Side-chain recognition between a minibinder and Bradyrhizobium heme oxygenase

Target, heme oxygenase from Bradyrhizobium: MLVGASDVTRHVGRSSSGLRERLRDATSDAHRELDAQLSAFDLTGVSGYRRFLHASAGALLPLEAALADAGVDGIFPDWPERSRSAAIATDLDRLGASAAAMVSVPPLTRSGVFGTMYVLEGSRLGAKFLLKTVADAADPRIGAATLYLRHGTGKRLWQNFLSKLESEVCDEIEVIAAARIAFAAFEQAADRA

Starting minibinder, 63 residues: MEEDILAILRDAFPGEPEEEIQRMFRKLLRLLREHGVTPEQFFRAGAFRLSFPLSPDPLQAPD

Backbone model:
């Protein structure tokens, strides 16, 4: 059976079923590599915590700017409740950190918005686990700078993102490519820190 | 530490049935055991690792 144009069009138009699993599988190596880099930060002291936030902001800020430029607020009306740029900037200011050195991020397509959001929204669970360790740190400066890690507490941001992803017709190749770029942005930022 | 994991899962997924929370908890503990990772090591290093292998997926069939 030859793959006709109608088969390719239908496949490209089917973004909801199985996409989360394929996206997870397609990004697992990038995720593992980023975890290894982030694990090198010593979050038990203010210097390591500051460097962790500084590295994270180096990717988060340009990724969120790219989302805004792509019209994310028209796709996700609750975007103001999801953006963490102000939270992490406030945390860094409280820690006396210099401005983050931002990585380069290319413009996003509509499908790319979903791939980028997958990475950002998917990180919220891990942040809650890190918060447990960071909140117990002896230095009170660390406990005063947890707006980023606490962001979205009590909200269903990840679940509602997944529902939106399921309901959209996306170009899966573009979704995966944007997710990989988002992981790479965090890896580049961590490498510079 | 395991009790802290369960509490965090409940907080992270408000409105989810307890049965689903317990399933995620058991899956997380299994993954930690399989990789030889203690809960303490997990809390120190786990932010991005958790987001994707254990991401709750309401449409994903239970393992």
């Amino acid at each position: 059976m030859l793959v006709g144009a109608s088969d390719v069009t239908r496949h490209v138009g089917r973004s909801s079923s199985g996409l989360r699993e394929r996206l997870r599988d397609a990004t697992s190596d990038a995720h593992r590599e980023l975890d290894a880099q982030l694990s090198a930060f010593d979050l038990t002291g203010v210097s390591g915590y500051r460097r962790f936030l500084h590295a994270s902001a180096g990717a988060l800020l340009p990724l969120e700017a790219a989302l805004a430029d792509a019209g994310v607020d028209g796709i996700f009306p609750d975007w103001p409740e999801r953006s963490r740029s102000a939270a992490i900037a406030t945390d860094l200011d409280r820690l006396g950190a210099s401005a983050a050195a931002m990585v380069s991020v290319p413009p996003l397509t509509r499908s790319g918005v979903f791939g980028t959001m997958y990475v950002l929204e998917g990180s919220r669970l891990g942040a809650k686990f890190l918060l447990k360790t960071v909140a117990d740190a002896a230095d009170p400066r660390i406990g005063a700078a947890t707006l980023y890690l606490r962001h979205g507490t009590g909200k269903r941001l990840w679940q509602n993102f997944l529902s939106k992803l399921e309901s959209e017709v996306c170009d899966e190749i573009e979704v995966i490519a944007a997710a990989r770029i988002a992981f790479a942005a965090f890896e580049q930022a961590a490498d510079r820190a | 530490m395991e009790e802290d994991i369960l509490a965090i899962l409940r907080d992270a997924f408000p409105g989810e049935p307890e049965e689903e929370i317990q399933r995620m908890f058991r899956k997380l503990l299994r993954l930690l055991r399989e990789h030889g990772v203690t809960p303490e090591q997990f809390f120190r290093a786990g932010a991005f690792r958790l987001s994707f292998p254990l991401s709750p997926d309401p449409l994903q069939a239970p393992d």

The site on the target is mostly helical. Leu125, Phe129 and Trp158 offer nonpolar surface, accompanied by the positive charges of Lys128 and Lys132 and by a loop running from Thr153 to Arg156. Another helical stretch contributes Arg20, Arg24, His31 and Arg32.

All structures here are predictions, and every statement about binding is computed from their interfaces rather than measured. Each mutant is made from the incumbent, the best design so far, and compared with it. In what follows, target residues are identified as such, and all others belong to the binder.

Mutant 1. Ile8Phe places an aromatic ring in helix 1, where isoleucine lies against target Lys128, Phe129 and Lys132. The model estimates that the mutation greatly diminishes binding, and the starting design remains the incumbent. No reliable bound arrangement emerges, so new contacts cannot be read. The ring plausibly fits poorly in a space that suits a compact, branched side chain.

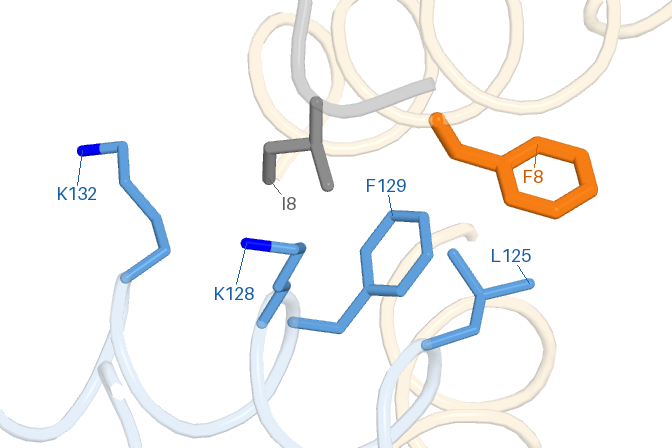
Ile8Phe is laid onto the earlier pose, with the old side chain gray, the new one orange, and target Leu125, Lys128, Phe129 and Lys132 blue. Only one of the repeated predictions is pictured each time, with dashes for its possible hydrogen bonds; the text counts only contacts that most of the models share.

Mutant 2. Leu50Thr changes a helix 4 residue that grazes target His31, and Ser55Arg changes a loop residue with no regular partner on the target. The predicted effect is much weaker binding, and the pair is set aside. The binder cannot be placed with confidence. The sparse original contacts do not explain so large a loss, and either mutation could be responsible.

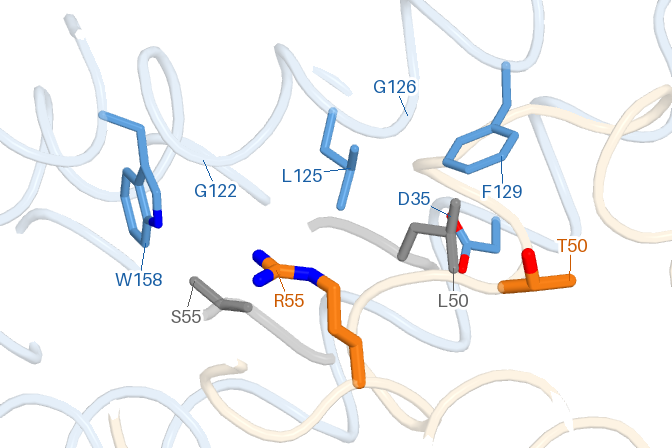
Ser55Arg and Leu50Thr are laid onto the earlier pose, with target Asp35, Leu125, Phe129 and Trp158.

Mutant 3. Leu28Phe in helix 2 accompanies Phe42Val in helix 3. Leu28 only just reaches target Phe129, whereas Phe42 rests against it. This mutant shows better predicted binding and becomes the incumbent. Both new side chains meet target Phe129, suggesting that the larger residue at 28 closes a gap. The binder also shifts, bringing Phe13 against target Trp158 and breaking the salt bridge from Asp4 to target Lys132. This comparison alone cannot divide the credit.

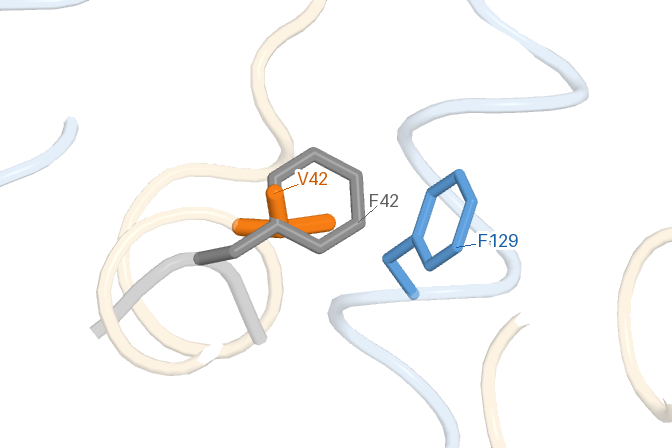
Phe42Val is shown beside target Phe129.

Mutant 4. Glu16Ala removes a loop carboxylate paired with target Arg156. Arg49Leu replaces a helix 4 residue that lies against target Ser28, His31 and the like-charged Arg32, and whose backbone hydrogen-bonds to target His31 and Asp35. The model estimates that the pair diminishes binding, so neither is kept. Ala16 has no lasting contact, and in a shifted pose Leu49 meets target Gly126 and Phe129. The lost salt bridge and hydrogen bonds may outweigh any relief of charge repulsion.

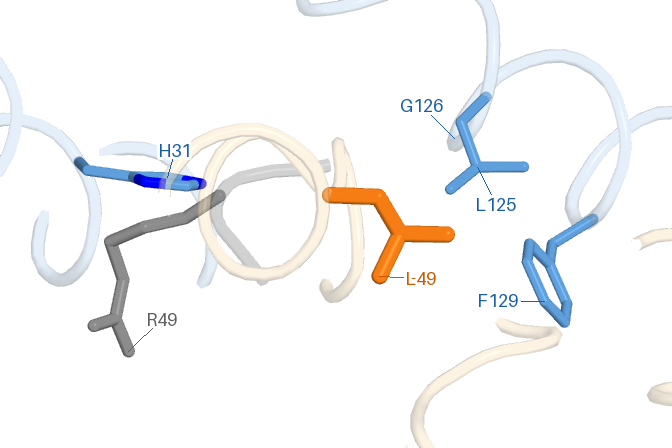
Arg49Leu is shown with the old binder laid onto the new pose, alongside target His31, Leu125, Gly126 and Phe129.

Mutant 5. Ile8Leu moves the branch point of a side chain that now contacts target Lys128 and Phe129. The expected effect is that binding becomes far weaker, and Ile8 stays. The prediction yields no trustworthy complex. Since leucine matches isoleucine in size and nonpolar character, position 8 appears to depend on precise shape, which would also account for the result with phenylalanine.

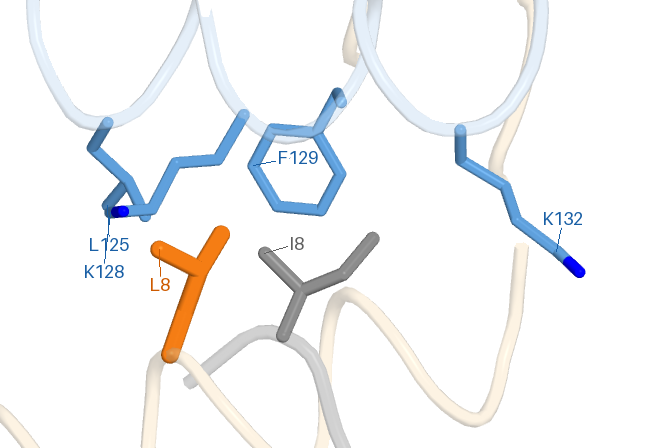
Ile8Leu is laid onto the earlier pose among target Leu125, Lys128, Phe129 and Lys132.

Mutant 6. Asp11Thr removes the helix 1 charge that pairs with target Lys128. Phe43Tyr adds a hydroxyl to a helix 3 residue that leans on target Phe129 and Lys132 and hydrogen-bonds through its backbone to target Thr133. The mutant shows much poorer predicted binding and is dropped. Its placement is uncertain, but losing an ion pair or burying a hydroxyl could each be costly.

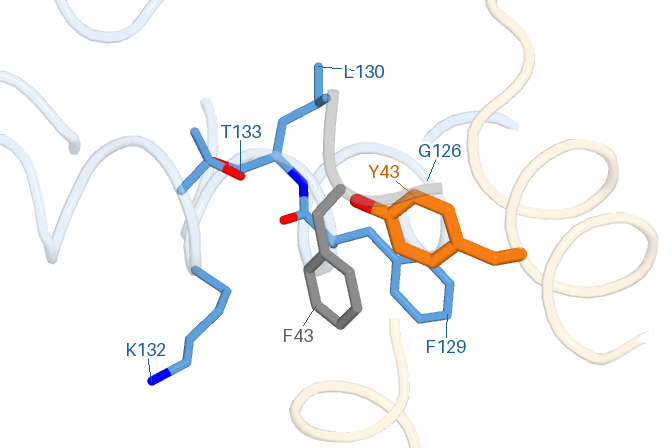
Phe43Tyr is laid onto the earlier pose near target Phe129, Leu130, Lys132 and Thr133.

Mutant 7. Ile8Tyr alters the residue beside target Lys128 and Phe129. Leu54Glu charges a loop position that touches target Leu125 and makes a backbone hydrogen bond to target Trp158. The model estimates a large loss of binding, leaving the incumbent in place. No dependable pose results. The earlier mutations of Ile8 suggest that tyrosine could suffice for the loss, although a carboxylate near nonpolar surface may contribute.

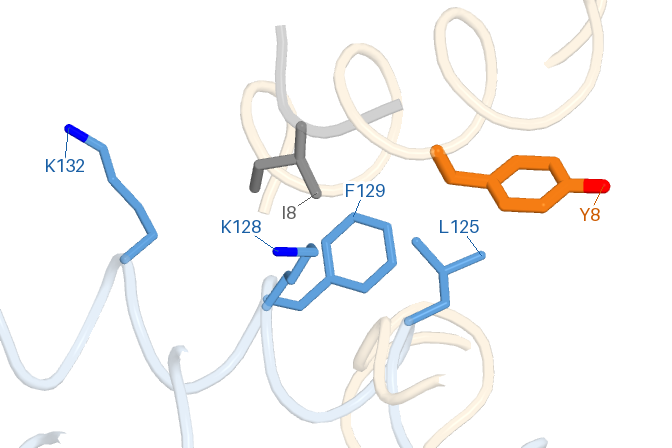
Ile8Tyr is laid onto the earlier pose among target Leu125, Lys128, Phe129 and Lys132.

Mutant 8. Asp11Glu lengthens the acid paired with target Lys128, while Phe28Leu withdraws a ring from target Phe129. The predicted effect is weaker binding, and neither is carried forward. As the binder shifts, Glu11 touches target Thr153 and forms no salt bridge, while Leu28 still meets target Phe129. Conserving a charge need not conserve an ion pair, though the smaller side chain at 28 may also explain the decline.

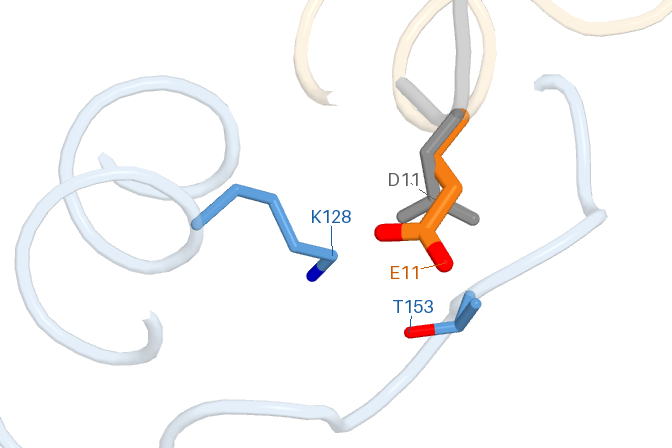
Asp11Glu is shown with target Lys128 and Thr153.

Mutant 9. Phe28Leu is combined with Arg49Leu, replacing the ring against target Phe129 and the arginine along target Ser28, His31 and Arg32. This mutant shows poorer computed binding and is set aside. In the altered pose, Leu28 scarcely reaches target Phe129, and Leu49 has no consistent partner. Thinner contact in both regions is a reasonable explanation, but the two effects are not separated.

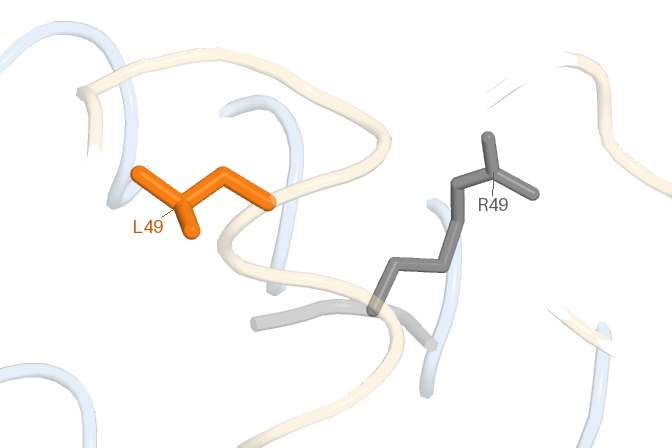
Arg49Leu is shown with the old binder laid onto the new pose and no target residue close enough to draw.

Mutant 10. Gly46Leu adds a side chain at a helix 4 position with no persistent target contact. Arg49Tyr replaces the nearby arginine, whose backbone hydrogen-bonds to target His31 and Asp35. The model estimates that binding falls sharply, so the incumbent stands. There is no credible complex to inspect. Added bulk at 46 or a rigid ring at 49 might disturb how this helix sits.

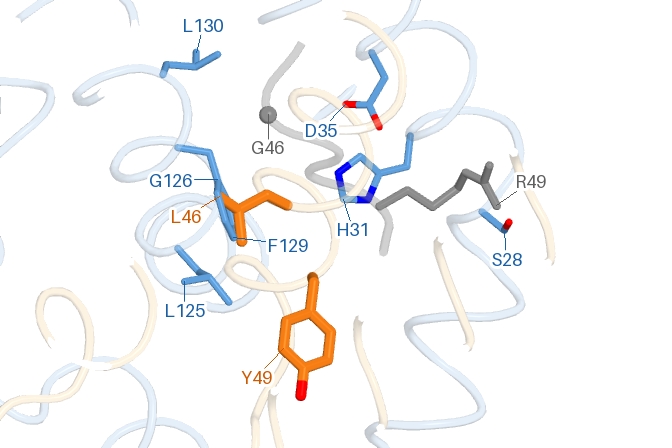
Arg49Tyr and Gly46Leu are laid onto the earlier pose near target Ser28, His31, Asp35 and Phe129.

Mutant 11. Val42Phe restores the starting residue where valine touches target Phe129. The expected effect is stronger binding, and this mutant becomes the incumbent. Phe42 meets the same target ring, probably with a broader surface. The pose shifts, restoring the salt bridge from Asp4 to target Lys132 and breaking that from Glu16 to target Arg156. The design now differs from the start only by Leu28Phe, so that mutation is also favorable by itself in the predictions.

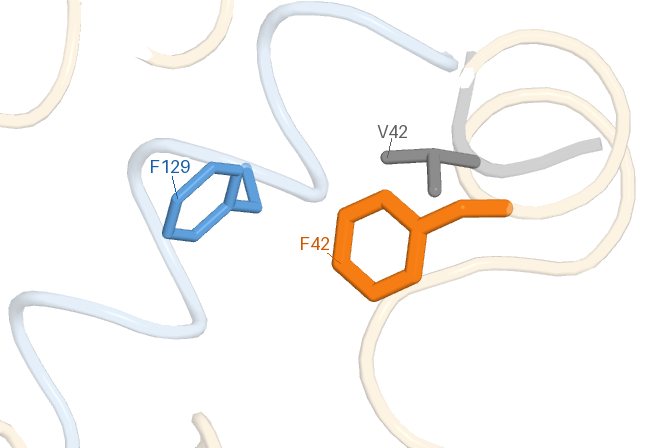
Val42Phe is shown beside target Phe129, with the old binder laid onto the new pose.

Mutant 12. Leu9Arg charges a helix 1 position that brushes target Leu125 and Phe129. Phe48Trp enlarges a helix 4 ring lodged among target Asp35, Leu38, Ser39, Phe52 and Leu130. The mutant shows far poorer predicted binding and is not retained. With no convincing placement, the cause remains conjecture: arginine may be ill suited to nonpolar surroundings, or tryptophan may crowd its neighbors.

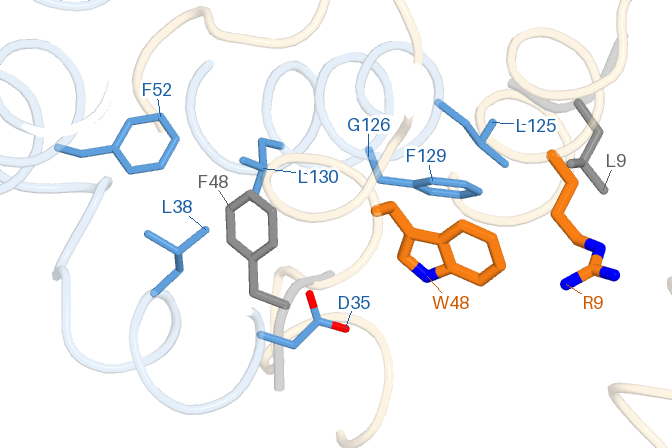
Phe48Trp and Leu9Arg are laid onto the earlier pose near target Leu38, Phe52, Leu125, Phe129 and Leu130.

Mutant 13. Leu29Met changes a helix 2 residue without a regular target partner. Leu54Phe changes a loop residue now against target Asp35 and Gly126, with a backbone-to-backbone hydrogen bond to the latter. The model estimates that binding is essentially unchanged, and the incumbent is kept. Met29 remains disengaged, while Phe54 reaches target His31, Leu34, Ser123 and Phe183. Pro53 now has the backbone link to target Gly126, so the loop seems to exchange contacts of similar worth.

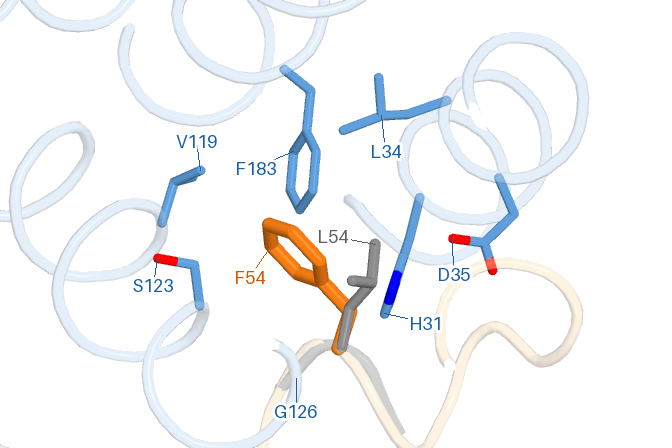
Leu54Phe is shown among target His31, Leu34, Asp35, Ser123, Gly126 and Phe183.

Mutant 14. Phe28Glu and Phe43Val remove two rings that contact target Phe129, with Phe43 also engaging target Lys132 and Thr133. The predicted effect is much weaker binding, and both phenylalanines stay. The bound arrangement is unreliable. Introducing a charge while shrinking a neighbor probably undoes the nonpolar cluster around target Phe129, though each mutation's share is unknown.

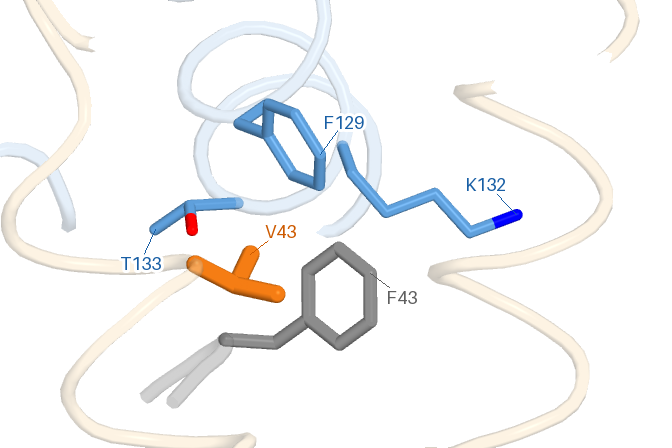
Phe43Val is shown with target Phe129, Lys132 and Thr133.

Mutant 15. Pro14Ile replaces a loop proline that touches target Gly154 and Arg156 and hydrogen-bonds through its backbone to the latter. Pro58Ala replaces a helix 5 proline resting on target Arg24. The mutant shows better predicted binding and becomes the incumbent. Ile14 keeps the old contacts, adding target Lys155 and a backbone hydrogen bond to target Gln159, whereas Ala58 only skims target Arg24. Asp11 gains a hydrogen bond to the backbone of target Gly154, and Glu16 again pairs with target Arg156. A closer fit to the target loop is the likely reason, but neither mutation is tested alone.

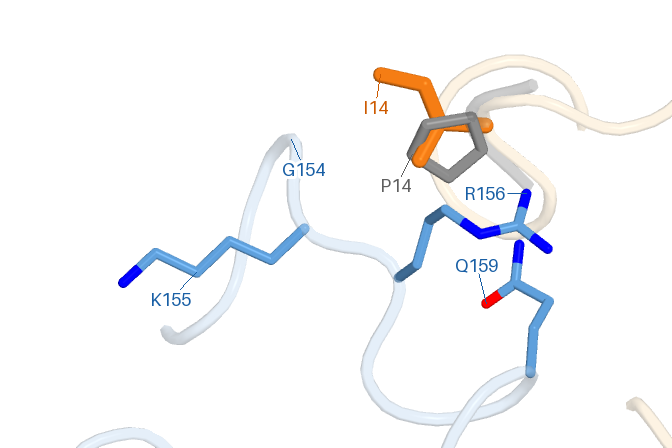
Pro14Ile is shown with target Gly154, Lys155, Arg156 and Gln159.

Mutant 16. Ala47Arg and Leu50Ser make helix 4 more polar. Ala47 has no sustained target contact, and Leu50 lightly touches target Arg32. Binding is expected to become neither appreciably stronger nor weaker, so the incumbent stays. Arg47 finds no steady partner and Ser50 keeps the same marginal contact, suggesting that these side chains contribute little in this pose.

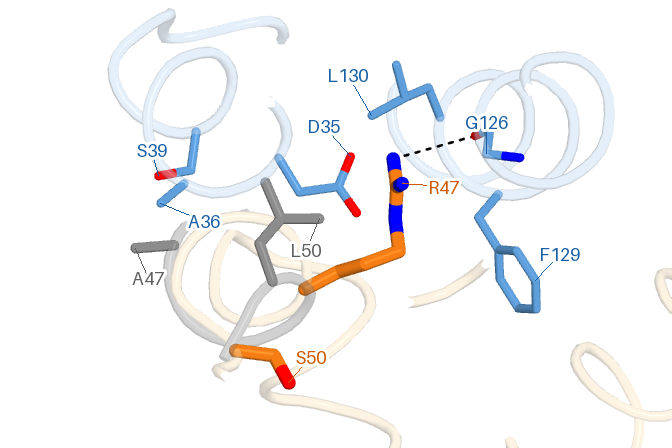
Leu50Ser and Ala47Arg are shown with target Asp35, Ser39, Phe129 and Leu130.

Mutant 17. Phe43Met substitutes a flexible chain for the ring against target Phe129 and Lys132. Pro56Trp enlarges a helix 5 residue seated on target Gly122, Leu125 and Trp158. The model estimates that the pair diminishes binding, and neither is adopted. Met43 keeps the same partners, while Trp56 adds target Arg124 and hydrogen bonds to the backbone of target Glu121 and Gly122. Elsewhere, Asp4 loses its salt bridge to target Lys132 and Ile14 its hydrogen bond to target Gln159. The local gains may therefore come at the expense of the wider fit.

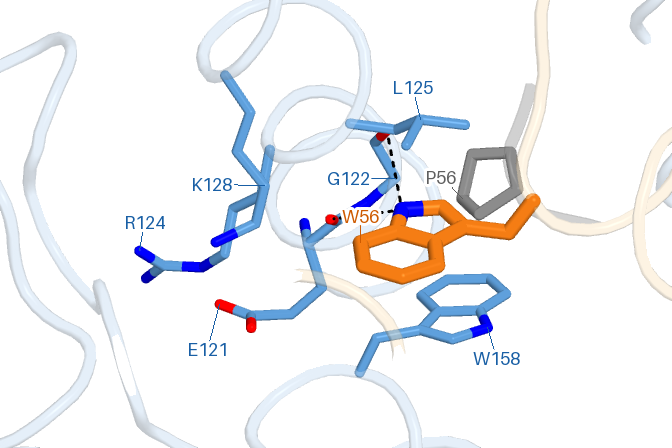
Pro56Trp is shown among target Glu121, Gly122, Arg124, Leu125 and Trp158.

The best design overall is mutant 15, which carries Pro14Ile, Leu28Phe and Pro58Ala. Its interface is modelled with confidence, and its predicted binding is far better than that of the start.

Its sequence is: MEEDILAILRDAFIGEPEEEIQRMFRKFLRLLREHGVTPEQFFRAGAFRLSFPLSPDALQAPD

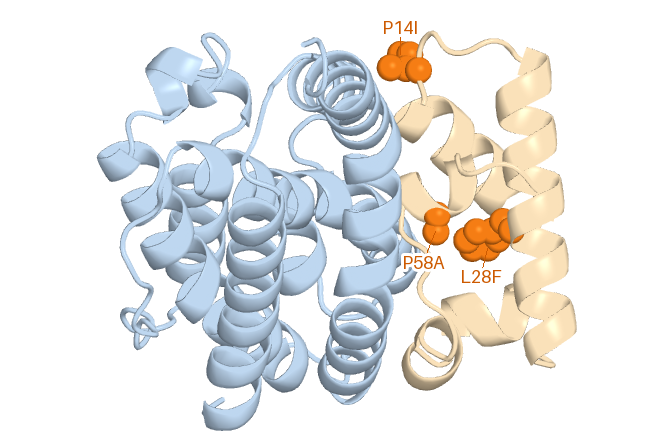
The whole final complex is shown with the target pale blue, the binder pale orange, and the side chains that differ from the start as orange spheres.

The predictions favor a nonpolar cluster around target Phe129, built from Ile5, Ile8, Phe28, Phe42 and Phe43. The clearest preferences are for isoleucine over leucine or phenylalanine at 8, phenylalanine over leucine at 28, and phenylalanine over valine at 42. Phenylalanine also appears preferable at 43, although its replacements all come with a second mutation.

Around this cluster, the favored design answers the target's positive charges with acids: Asp4 pairs with target Lys132, Asp11 with target Lys128, Glu16 with target Arg156, and Asp57 with target Arg20 and Arg24. Ile14, favored together with Ala58, follows the target loop, while the nonpolar Phe13 and Pro56 lie against target Trp158.

The predictions argue against reshaping position 8. With less certainty, because the mutations come in pairs, they also disfavor charge at 9 or 28, tryptophan at 48 or 56, and replacement of Asp11 or Arg49, even though Phe48 and Arg49 are not among the final design's main contacts. Additional contacts alone do not ensure better predicted binding, so a new side chain is best judged by how the whole interface responds.